# A minibinder against the acyltransferase YncA

The target was the bacterial L-amino acid N-acyltransferase YncA.

Target sequence: MSDPGPDIRPAAPADLPQVARIVAKAYGRYVALNGLVPGPMRDDYAARQAAGQLWVLDDGTVRGILVLVEGDGHLLLDNVAIDPGAQGKGYGRMLLDFAENRARQTGLPAMRLYTQEIMVENIAIYAARGYAETHRATELGLRRVYMEKRL

Starting binder: MKSLEEELEELYEFIEENFDEEDVKILKEQFKKFKKEMDDKEFKELIKLFKNKKLGKAFLKWLLKMIKKGKQ

Predicted complex (target, then binder):
Amino acid sequence: MSDPGPDIRPAAPADLPQVARIVAKAYGRYVALNGLVPGPMRDDYAARQAAGQLWVLDDGTVRGILVLVEGDGHLLLDNVAIDPGAQGKGYGRMLLDFAENRARQTGLPAMRLYTQEIMVENIAIYAARGYAETHRATELGLRRVYMEKRL
Amino acid sequence: MKSLEEELEELYEFIEENFDEEDVKILKEQFKKFKKEMDDKEFKELIKLFKNKKLGKAFLKWLLKMIKKGKQ
Repeated sequence: MSDPGPDIRPAAPADLPQVARIVAKAYGRYVALNGLVPGPMRDDYAARQAAGQLWVLDDGTVRGILVLVEGDGHLLLDNVAIDPGAQGKGYGRMLLDFAENRARQTGLPAMRLYTQEIMVENIAIYAARGYAETHRATELGLRRVYMEKRL
Repeated sequence: MKSLEEELEELYEFIEENFDEEDVKILKEQFKKFKKEMDDKEFKELIKLFKNKKLGKAFLKWLLKMIKKGKQ
């Protein structure tokens, strides 16, 4: 008998403290690294939840978060984070697969994202999934790499 | 080298200095929940972020907003 696996579902308001915990754990080390507050640590997740943009991965405990924002002709993968304590379970892949399936289900022909330049492993992960770098920019003191995947 | 208990007491003092009594209670209760969800090393790193003299108050306000919205 296999475990039914984690559930990826719309966030409820009651999930918001756990969303904050995961974001703080996942991004907090970059405050020490470059002295700047990463965008995800300034985001208004209550507003994201109310807008239907916030998803959680729940395996009996919230282990990951996903923010998806519809754009013109694309779905923006605005944020994806896994509780560092839950690494190595394939949860990141599941969230990325969910995001791409969501774009297909809603008729959007492309995925877009950006990641910080210092997160070189993320860039490699997205490239291996078929994302291509479109440009780089510095915004609010953060060096970002922008990528797109046609679906 | 500070123990987890010493680091946590510093966080609570920082919260008490920056928030009213009701919000102090809310924040302390939430950090007790976080402690149950994390190993001691991870929790120690988390609370150092929230007691940061330059940024910690803003992070605590951010957290407090999400706690309060979660109750609505």

Every structure and outcome here was computed by a structural model, so the effects are plausible predictions that no experiment has checked.

## Helices 2 and 3

The first variant swapped the binder's phenylalanine 50 to tyrosine, and it underperformed the starting design in silico. Phe50, in helix 3, had rested against the target's Ala24, whereas tyrosine only grazed Ala20 and Ala24. The added hydroxyl probably fitted poorly on this nonpolar patch.

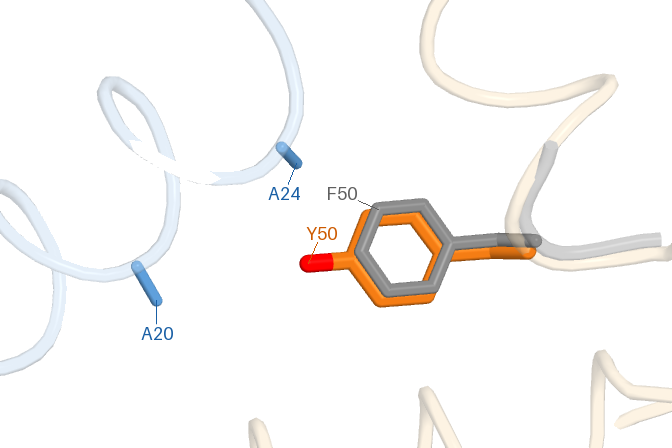
Phenylalanine 50 to tyrosine near the target's Ala20 and Ala24, with the old side chain gray, the new one orange and target residues blue. Dashes in these pictures mark polar contacts in a single prediction; some don't hold up in repeat predictions, and the text doesn't count them.

Swapping glutamate 37 to isoleucine, in helix 2, gave a variant that outperformed the start in silico and became the best design so far. Glutamate had hydrogen-bonded to the target's Gln18 and formed a salt bridge with Arg21; isoleucine simply leaned on Arg21. Meanwhile, the target's Lys25 gained a salt bridge from the binder's Glu45 and packing from Leu46, so the benefit may have been indirect.

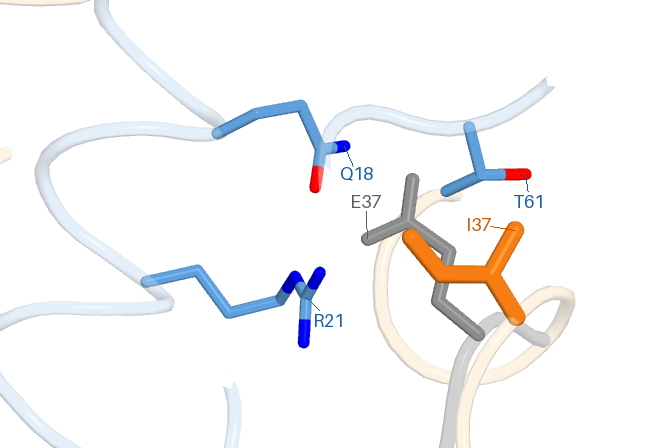
Glutamate 37 to isoleucine, with the target's Gln18, Arg21 and Thr61.

## Helix 4 and the preceding loop

The next variant combined leucine 55 to serine, methionine 66 to glutamine, lysine 69 to asparagine and glycine 70 to phenylalanine. In silico it badly underperformed the best design so far, and the model could not place it reliably. Leu55 had covered the target's Val37, and Met66 had nestled among Leu16, Ala20 and Tyr45. Making both polar may have cost hydrophobic burial.

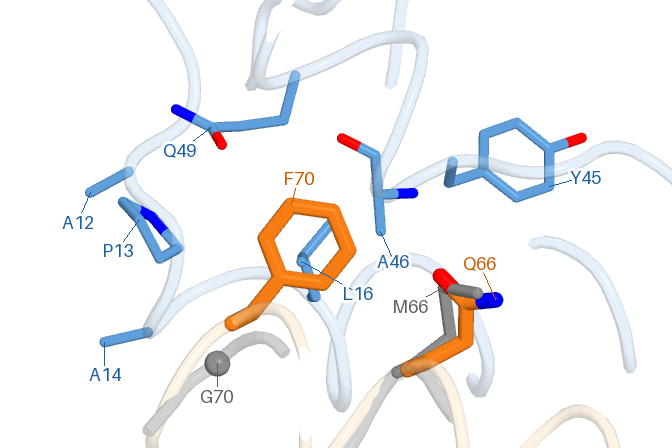
Methionine 66 to glutamine and glycine 70 to phenylalanine, overlaid on the earlier pose near the target's Pro13, Leu16 and Tyr45.

Methionine 66 to glutamine and lysine 69 to asparagine returned, now with isoleucine 67 to lysine and glycine 70 to tyrosine. This variant also underperformed heavily in silico, with an uncertain docking position. Ile67 had met the target's Pro17, a ring with little to offer a charged group, though no single swap could be blamed.

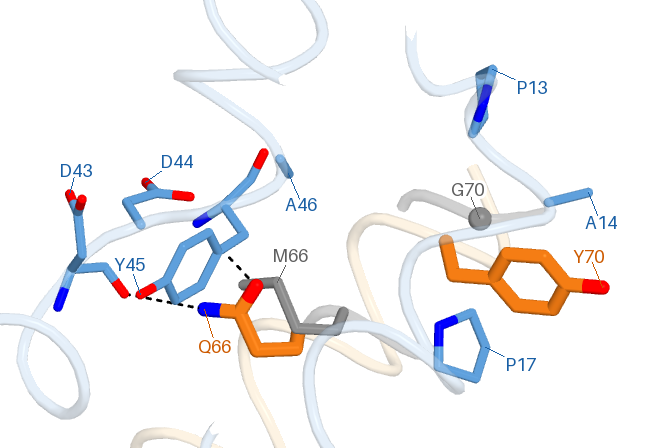
Methionine 66 to glutamine and glycine 70 to tyrosine, near the target's Pro13, Pro17 and Tyr45.

Lysine 65 to asparagine, paired with lysine 69 to tryptophan, underperformed by a wide margin in silico. Lys65 had formed a salt bridge with the target's Asp44, and Lys69 had lain against Ala46. No dependable complex emerged, perhaps because asparagine lacked the charge or tryptophan was too bulky.

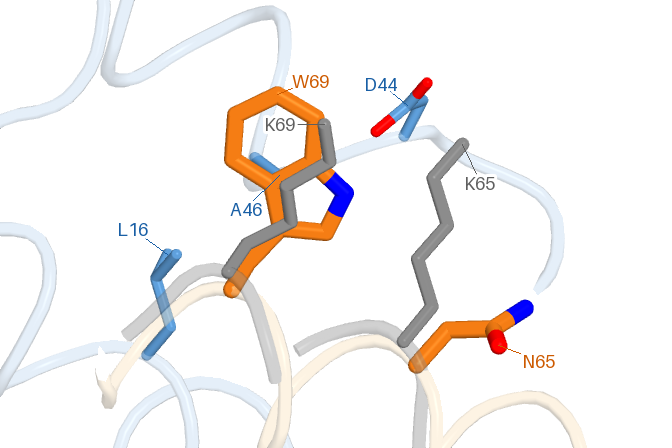
Lysine 65 to asparagine and lysine 69 to tryptophan, with the target's Leu16, Asp44 and Ala46.

## The charged side of helix 3, with helix 4

Another variant carried lysine 41 to proline, glutamate 45 to lysine, methionine 66 to glutamine and glycine 70 to glutamine. It underperformed sharply in silico and found no settled position. The binder's Lys41 had made no lasting target contact, but proline can disturb a helix. Reversing the charge at 45 also risked repelling its former partner, the target's Lys25.

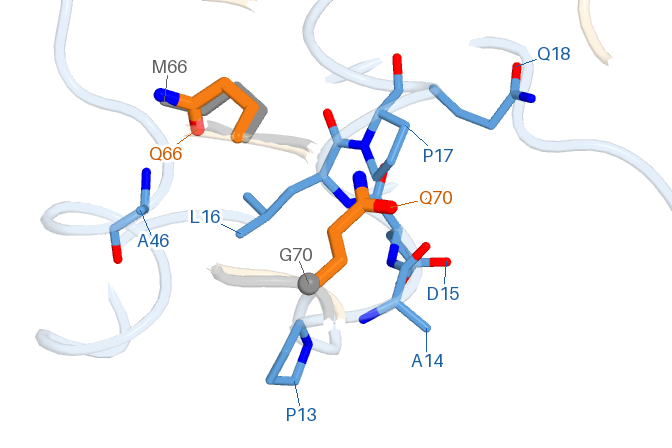
Methionine 66 and glycine 70 each to glutamine, overlaid on the earlier pose near the target's Ala14, Leu16 and Pro17.

Glutamate 42 to aspartate, together with leucine 63 to methionine, greatly underperformed in silico, leaving the binding mode unresolved. Glu42 had touched the target's Lys25 and hydrogen-bonded to the Gly85 backbone, close to the like-charged Asp83. Leu63 had only brushed the target's Pro17 and Ala20. Aspartate may have been too short, but the contacts did not explain so large a drop.

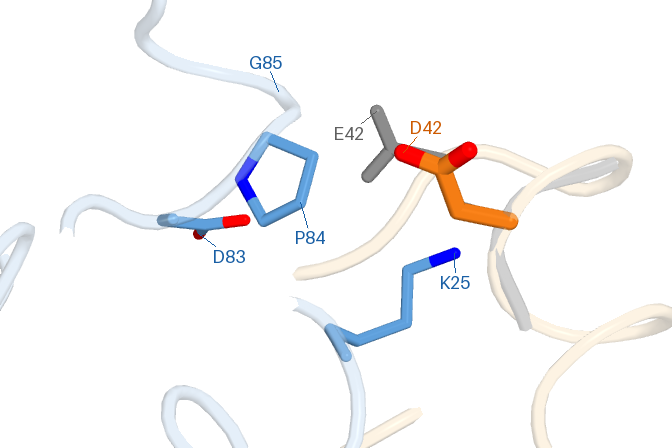
Glutamate 42 to aspartate, overlaid on the earlier pose beside the target's Lys25, Asp83 and Gly85.

With glutamate 45 to arginine and lysine 69 to tyrosine, the binder again underperformed severely in silico and could not be docked with confidence. Arginine would have brought positive charge toward the target's Lys25, while tyrosine put a rigid ring where flexible lysine had met Ala46. Either might have contributed.

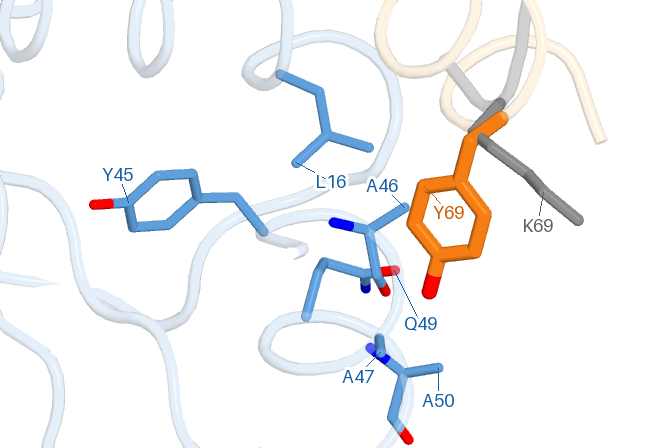
Lysine 69 to tyrosine, overlaid on the earlier pose near the target's Leu16, Tyr45 and Ala46.

## Along helix 4

Phenylalanine 59 to leucine and glycine 70 to alanine together outperformed the best design so far in silico, and both were carried forward. Leucine kept phenylalanine's contact with the target's Met41 but let go of Val37. Where glycine had skimmed the surface, alanine settled against the target's Ala14 and Pro17, and the binder's Trp62 also picked up Arg42. Alanine may have filled a small gap and steadied the helix, although the swaps were not tested separately.

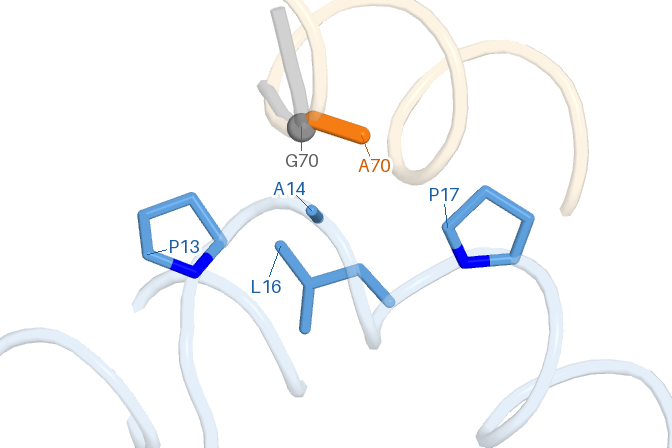
Glycine 70 to alanine, with the target's Pro13, Ala14, Leu16 and Pro17.

On its own, methionine 66 to glutamine underperformed this new design in silico. Glutamine still reached the target's Leu16, Ala20 and Tyr45, and even added a hydrogen bond to the Tyr45 backbone. However, the binder's Leu49 lost the target's Met41, and Ala70 lost Ala14. The bond apparently did not repay the cost of a polar amide in a greasy pocket.

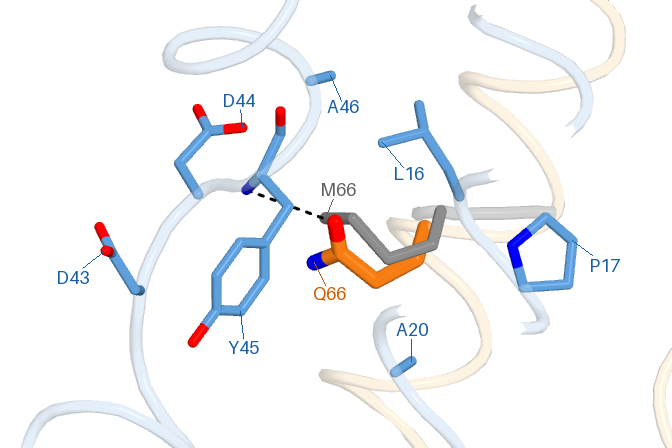
Methionine 66 to glutamine, among the target's Leu16, Ala20 and Tyr45.

## Around the target's Pro17 and Arg21

Glutamine 30 to glutamate, with isoleucine 67 to methionine, underperformed markedly in silico. Position 30 traded contact with the target's Pro17 for a salt bridge to Arg21, while position 67 stayed on Pro17. The binder's Phe34 slipped off Pro17, and Ile37 and Met38 came away from Arg21. The new ion pair may have drawn the arginine away from its nonpolar partners.

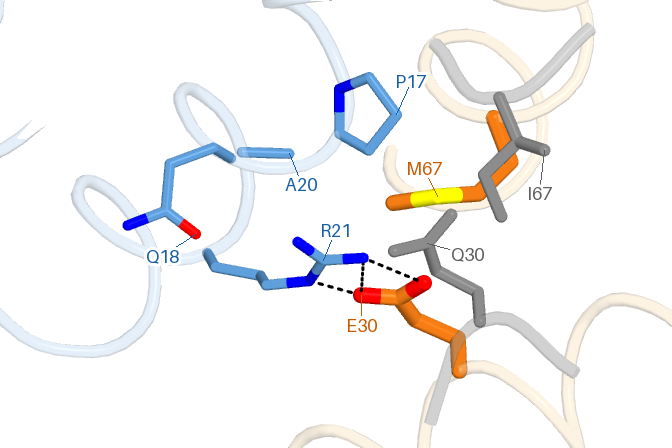
Glutamine 30 to glutamate and isoleucine 67 to methionine, around the target's Pro17 and Arg21.

Phenylalanine 34 to leucine, isoleucine 37 to phenylalanine, lysine 69 to leucine and alanine 70 to glutamate came next. The variant underperformed drastically in silico, with no trustworthy placement. It removed a ring that had spanned the target's Pro17 and Arg21, and introduced a charge where alanine had fitted against Ala14 and Pro17. Both were plausible costs.

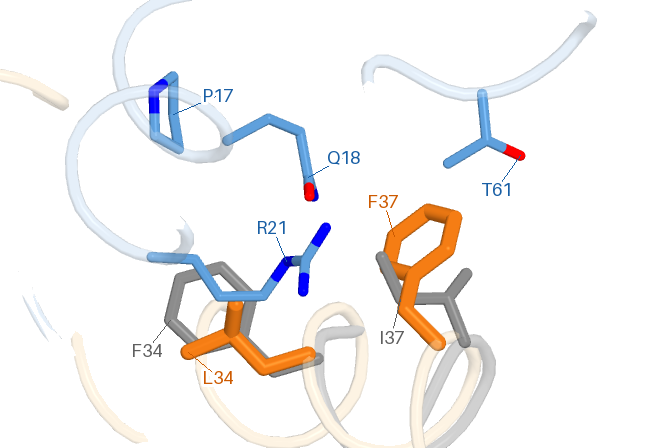
Phenylalanine 34 to leucine and isoleucine 37 to phenylalanine, overlaid on the earlier pose near the target's Pro17 and Arg21.

A variant with phenylalanine 34 to isoleucine, glutamate 45 to glutamine, leucine 55 to tyrosine and alanine 70 to glycine likewise underperformed heavily in silico. Its position was too uncertain to read contacts from. It had given up the ring beside the target's Arg21, the charge facing Lys25 and the methyl group on Pro17, so the cause stayed open.

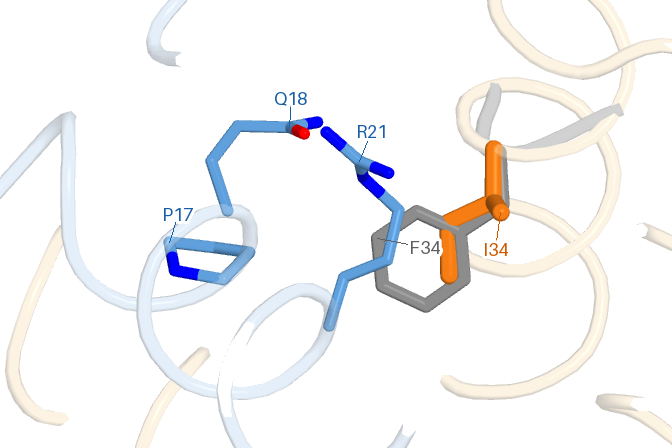
Phenylalanine 34 to isoleucine, overlaid on the earlier pose with the target's Pro17, Gln18 and Arg21.

Phenylalanine 34 to leucine was then joined by glutamate 45 to aspartate, lysine 65 to tyrosine and alanine 70 to valine. In silico the result underperformed by a long way, without a credible docked structure. Tyrosine could not replace the salt bridge to the target's Asp44, and branched valine may have crowded Ala14 and Pro17.

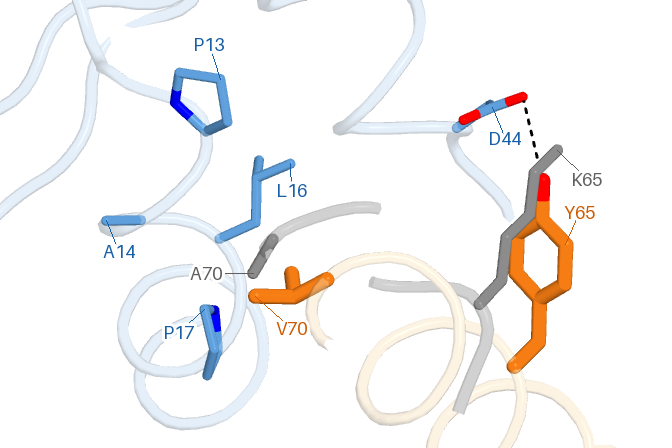
Alanine 70 to valine and lysine 65 to tyrosine, with the target's Ala14, Pro17 and Asp44.

## Across helices 2, 3 and 4

Glutamate 21 to lysine, glutamate 45 to lysine, methionine 66 to glutamine and alanine 70 to arginine together underperformed steeply in silico. The model offered no firm arrangement. The binder's Glu21 had no steady partner on the target, but the added positive charge may have been unwelcome on a face bearing Arg21 and Lys25.

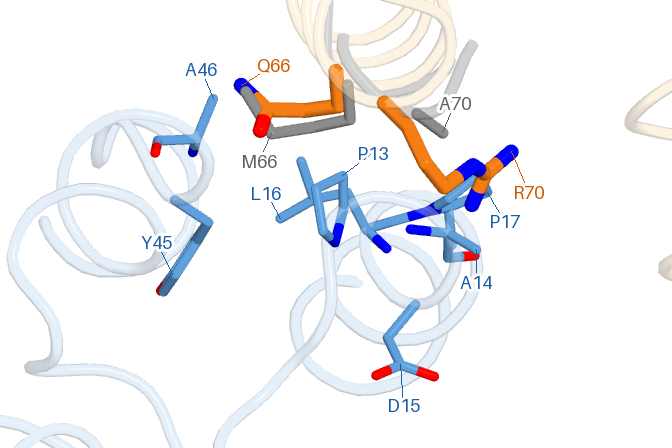
Alanine 70 to arginine and methionine 66 to glutamine, overlaid on the earlier pose near the target's Ala14, Leu16 and Pro17.

The combination of glutamate 42 to aspartate, phenylalanine 50 to isoleucine, leucine 55 to asparagine and leucine 63 to arginine strongly underperformed in silico, and its orientation was again in doubt. It probably stripped nonpolar cover from the target's Ala24 and Val37, while bringing a charge close to Ala20.

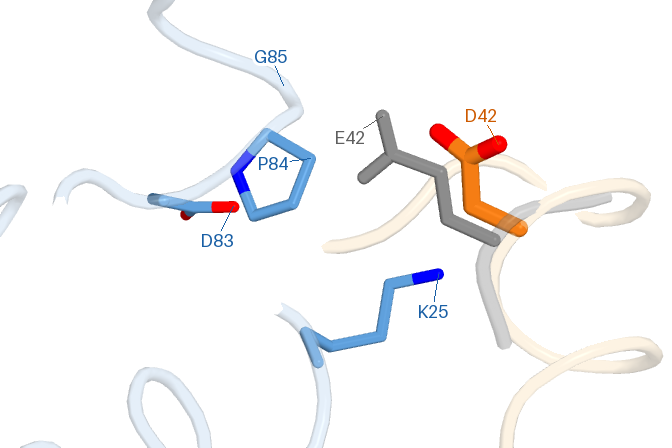
Glutamate 42 to aspartate, overlaid on the earlier pose by the target's Lys25, Asp83 and Gly85.

Phenylalanine 34 to tryptophan, isoleucine 37 to glutamate, leucine 55 to tyrosine and isoleucine 67 to valine outperformed the best design so far in silico, and all four were kept. Tryptophan lay against the target's Arg21 but left Pro17, and the restored glutamate regained its salt bridge to Arg21. Tyrosine extended the loop's reach from the target's Val37 to Val31, while valine held Pro17.

Elsewhere, the binder's Glu42 exchanged its Gly85 hydrogen bond and Lys25 packing for a salt bridge to Lys25, and Gln30 left Pro17. A broad ring and an acid may suit arginine well as a pair, but no swap could take sole credit.

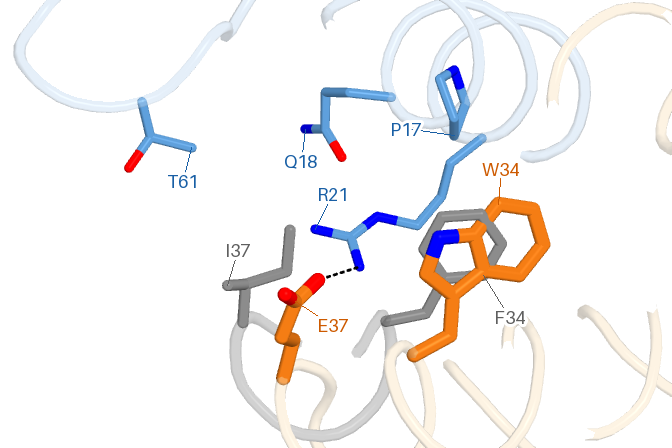
Phenylalanine 34 to tryptophan and isoleucine 37 to glutamate, around the target's Pro17, Gln18 and Arg21.

Tryptophan 34 to asparagine, with glutamate 42 to leucine, underperformed that design in silico. Asparagine still touched the target's Arg21 and hydrogen-bonded to it, but the binder's Glu37 lost its salt bridge there and Val67 lost Pro17. Leucine avoided the like charge of the target's Asp83, yet forfeited the ion pair with Lys25. The losses seemed to outweigh the new contacts.

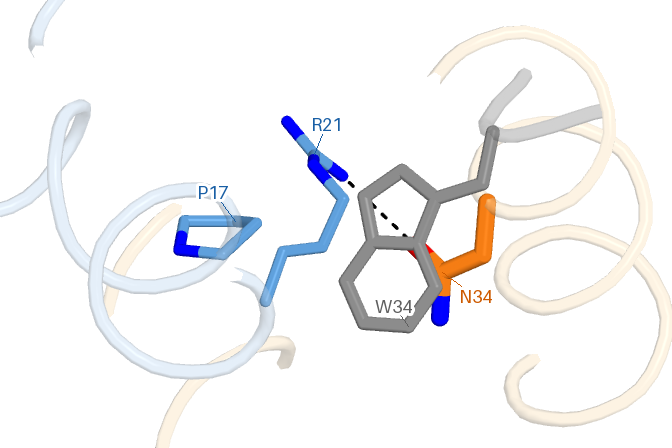
Tryptophan 34 to asparagine, beside the target's Pro17 and Arg21.

## The whole interface

The best design overall carried Trp34, Tyr55, Leu59, Val67 and Ala70, with Glu37 back as it began. It far outperformed the start in silico, with a confidently predicted interface.

Final binder: MKSLEEELEELYEFIEENFDEEDVKILKEQFKKWKKEMDDKEFKELIKLFKNKKYGKALLKWLLKMVKKAKQ

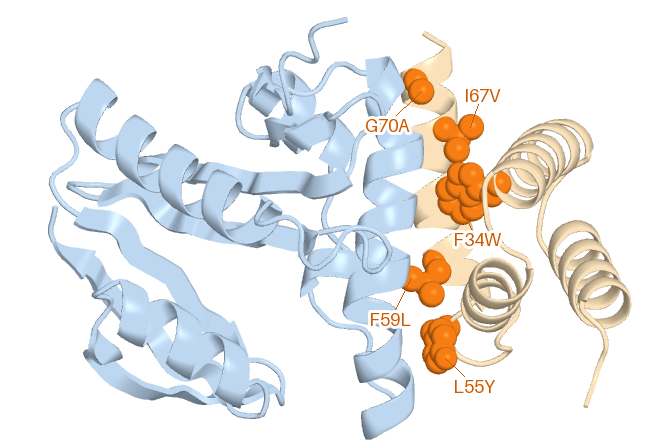
The final complex, with the target pale blue, the binder pale orange and side chains that differ from the start as orange spheres.

The predictions favored a nonpolar center. The binder's Trp62, never swapped, touched the target's Ala20, Val23, Met41, Arg42 and Tyr45 and hydrogen-bonded to the Asp43 backbone. Around it, the model preferred methionine at 66 for the target's Leu16 pocket and phenylalanine at 50 for Ala24. Leucine at 59 on Met41, tyrosine at 55 over Val31 and Val37, and compact nonpolar residues at 67 and 70 against Pro17 also fared well, though only in combinations.

At the edges, the predictions favored an aromatic ring at 34 and glutamate at 37 for the target's Arg21, although isoleucine also served at 37. Glutamate at 42 faced the target's Lys25, and lysines at 65 and 69 met Asp44 and Ala46.

The clearest things to avoid were a hydroxyl on the ring at 50 and an amide at 66, each tested alone. Evidence from grouped swaps also argued against positive charge at 45, large residues at 70, and giving up existing packing for an extra polar contact.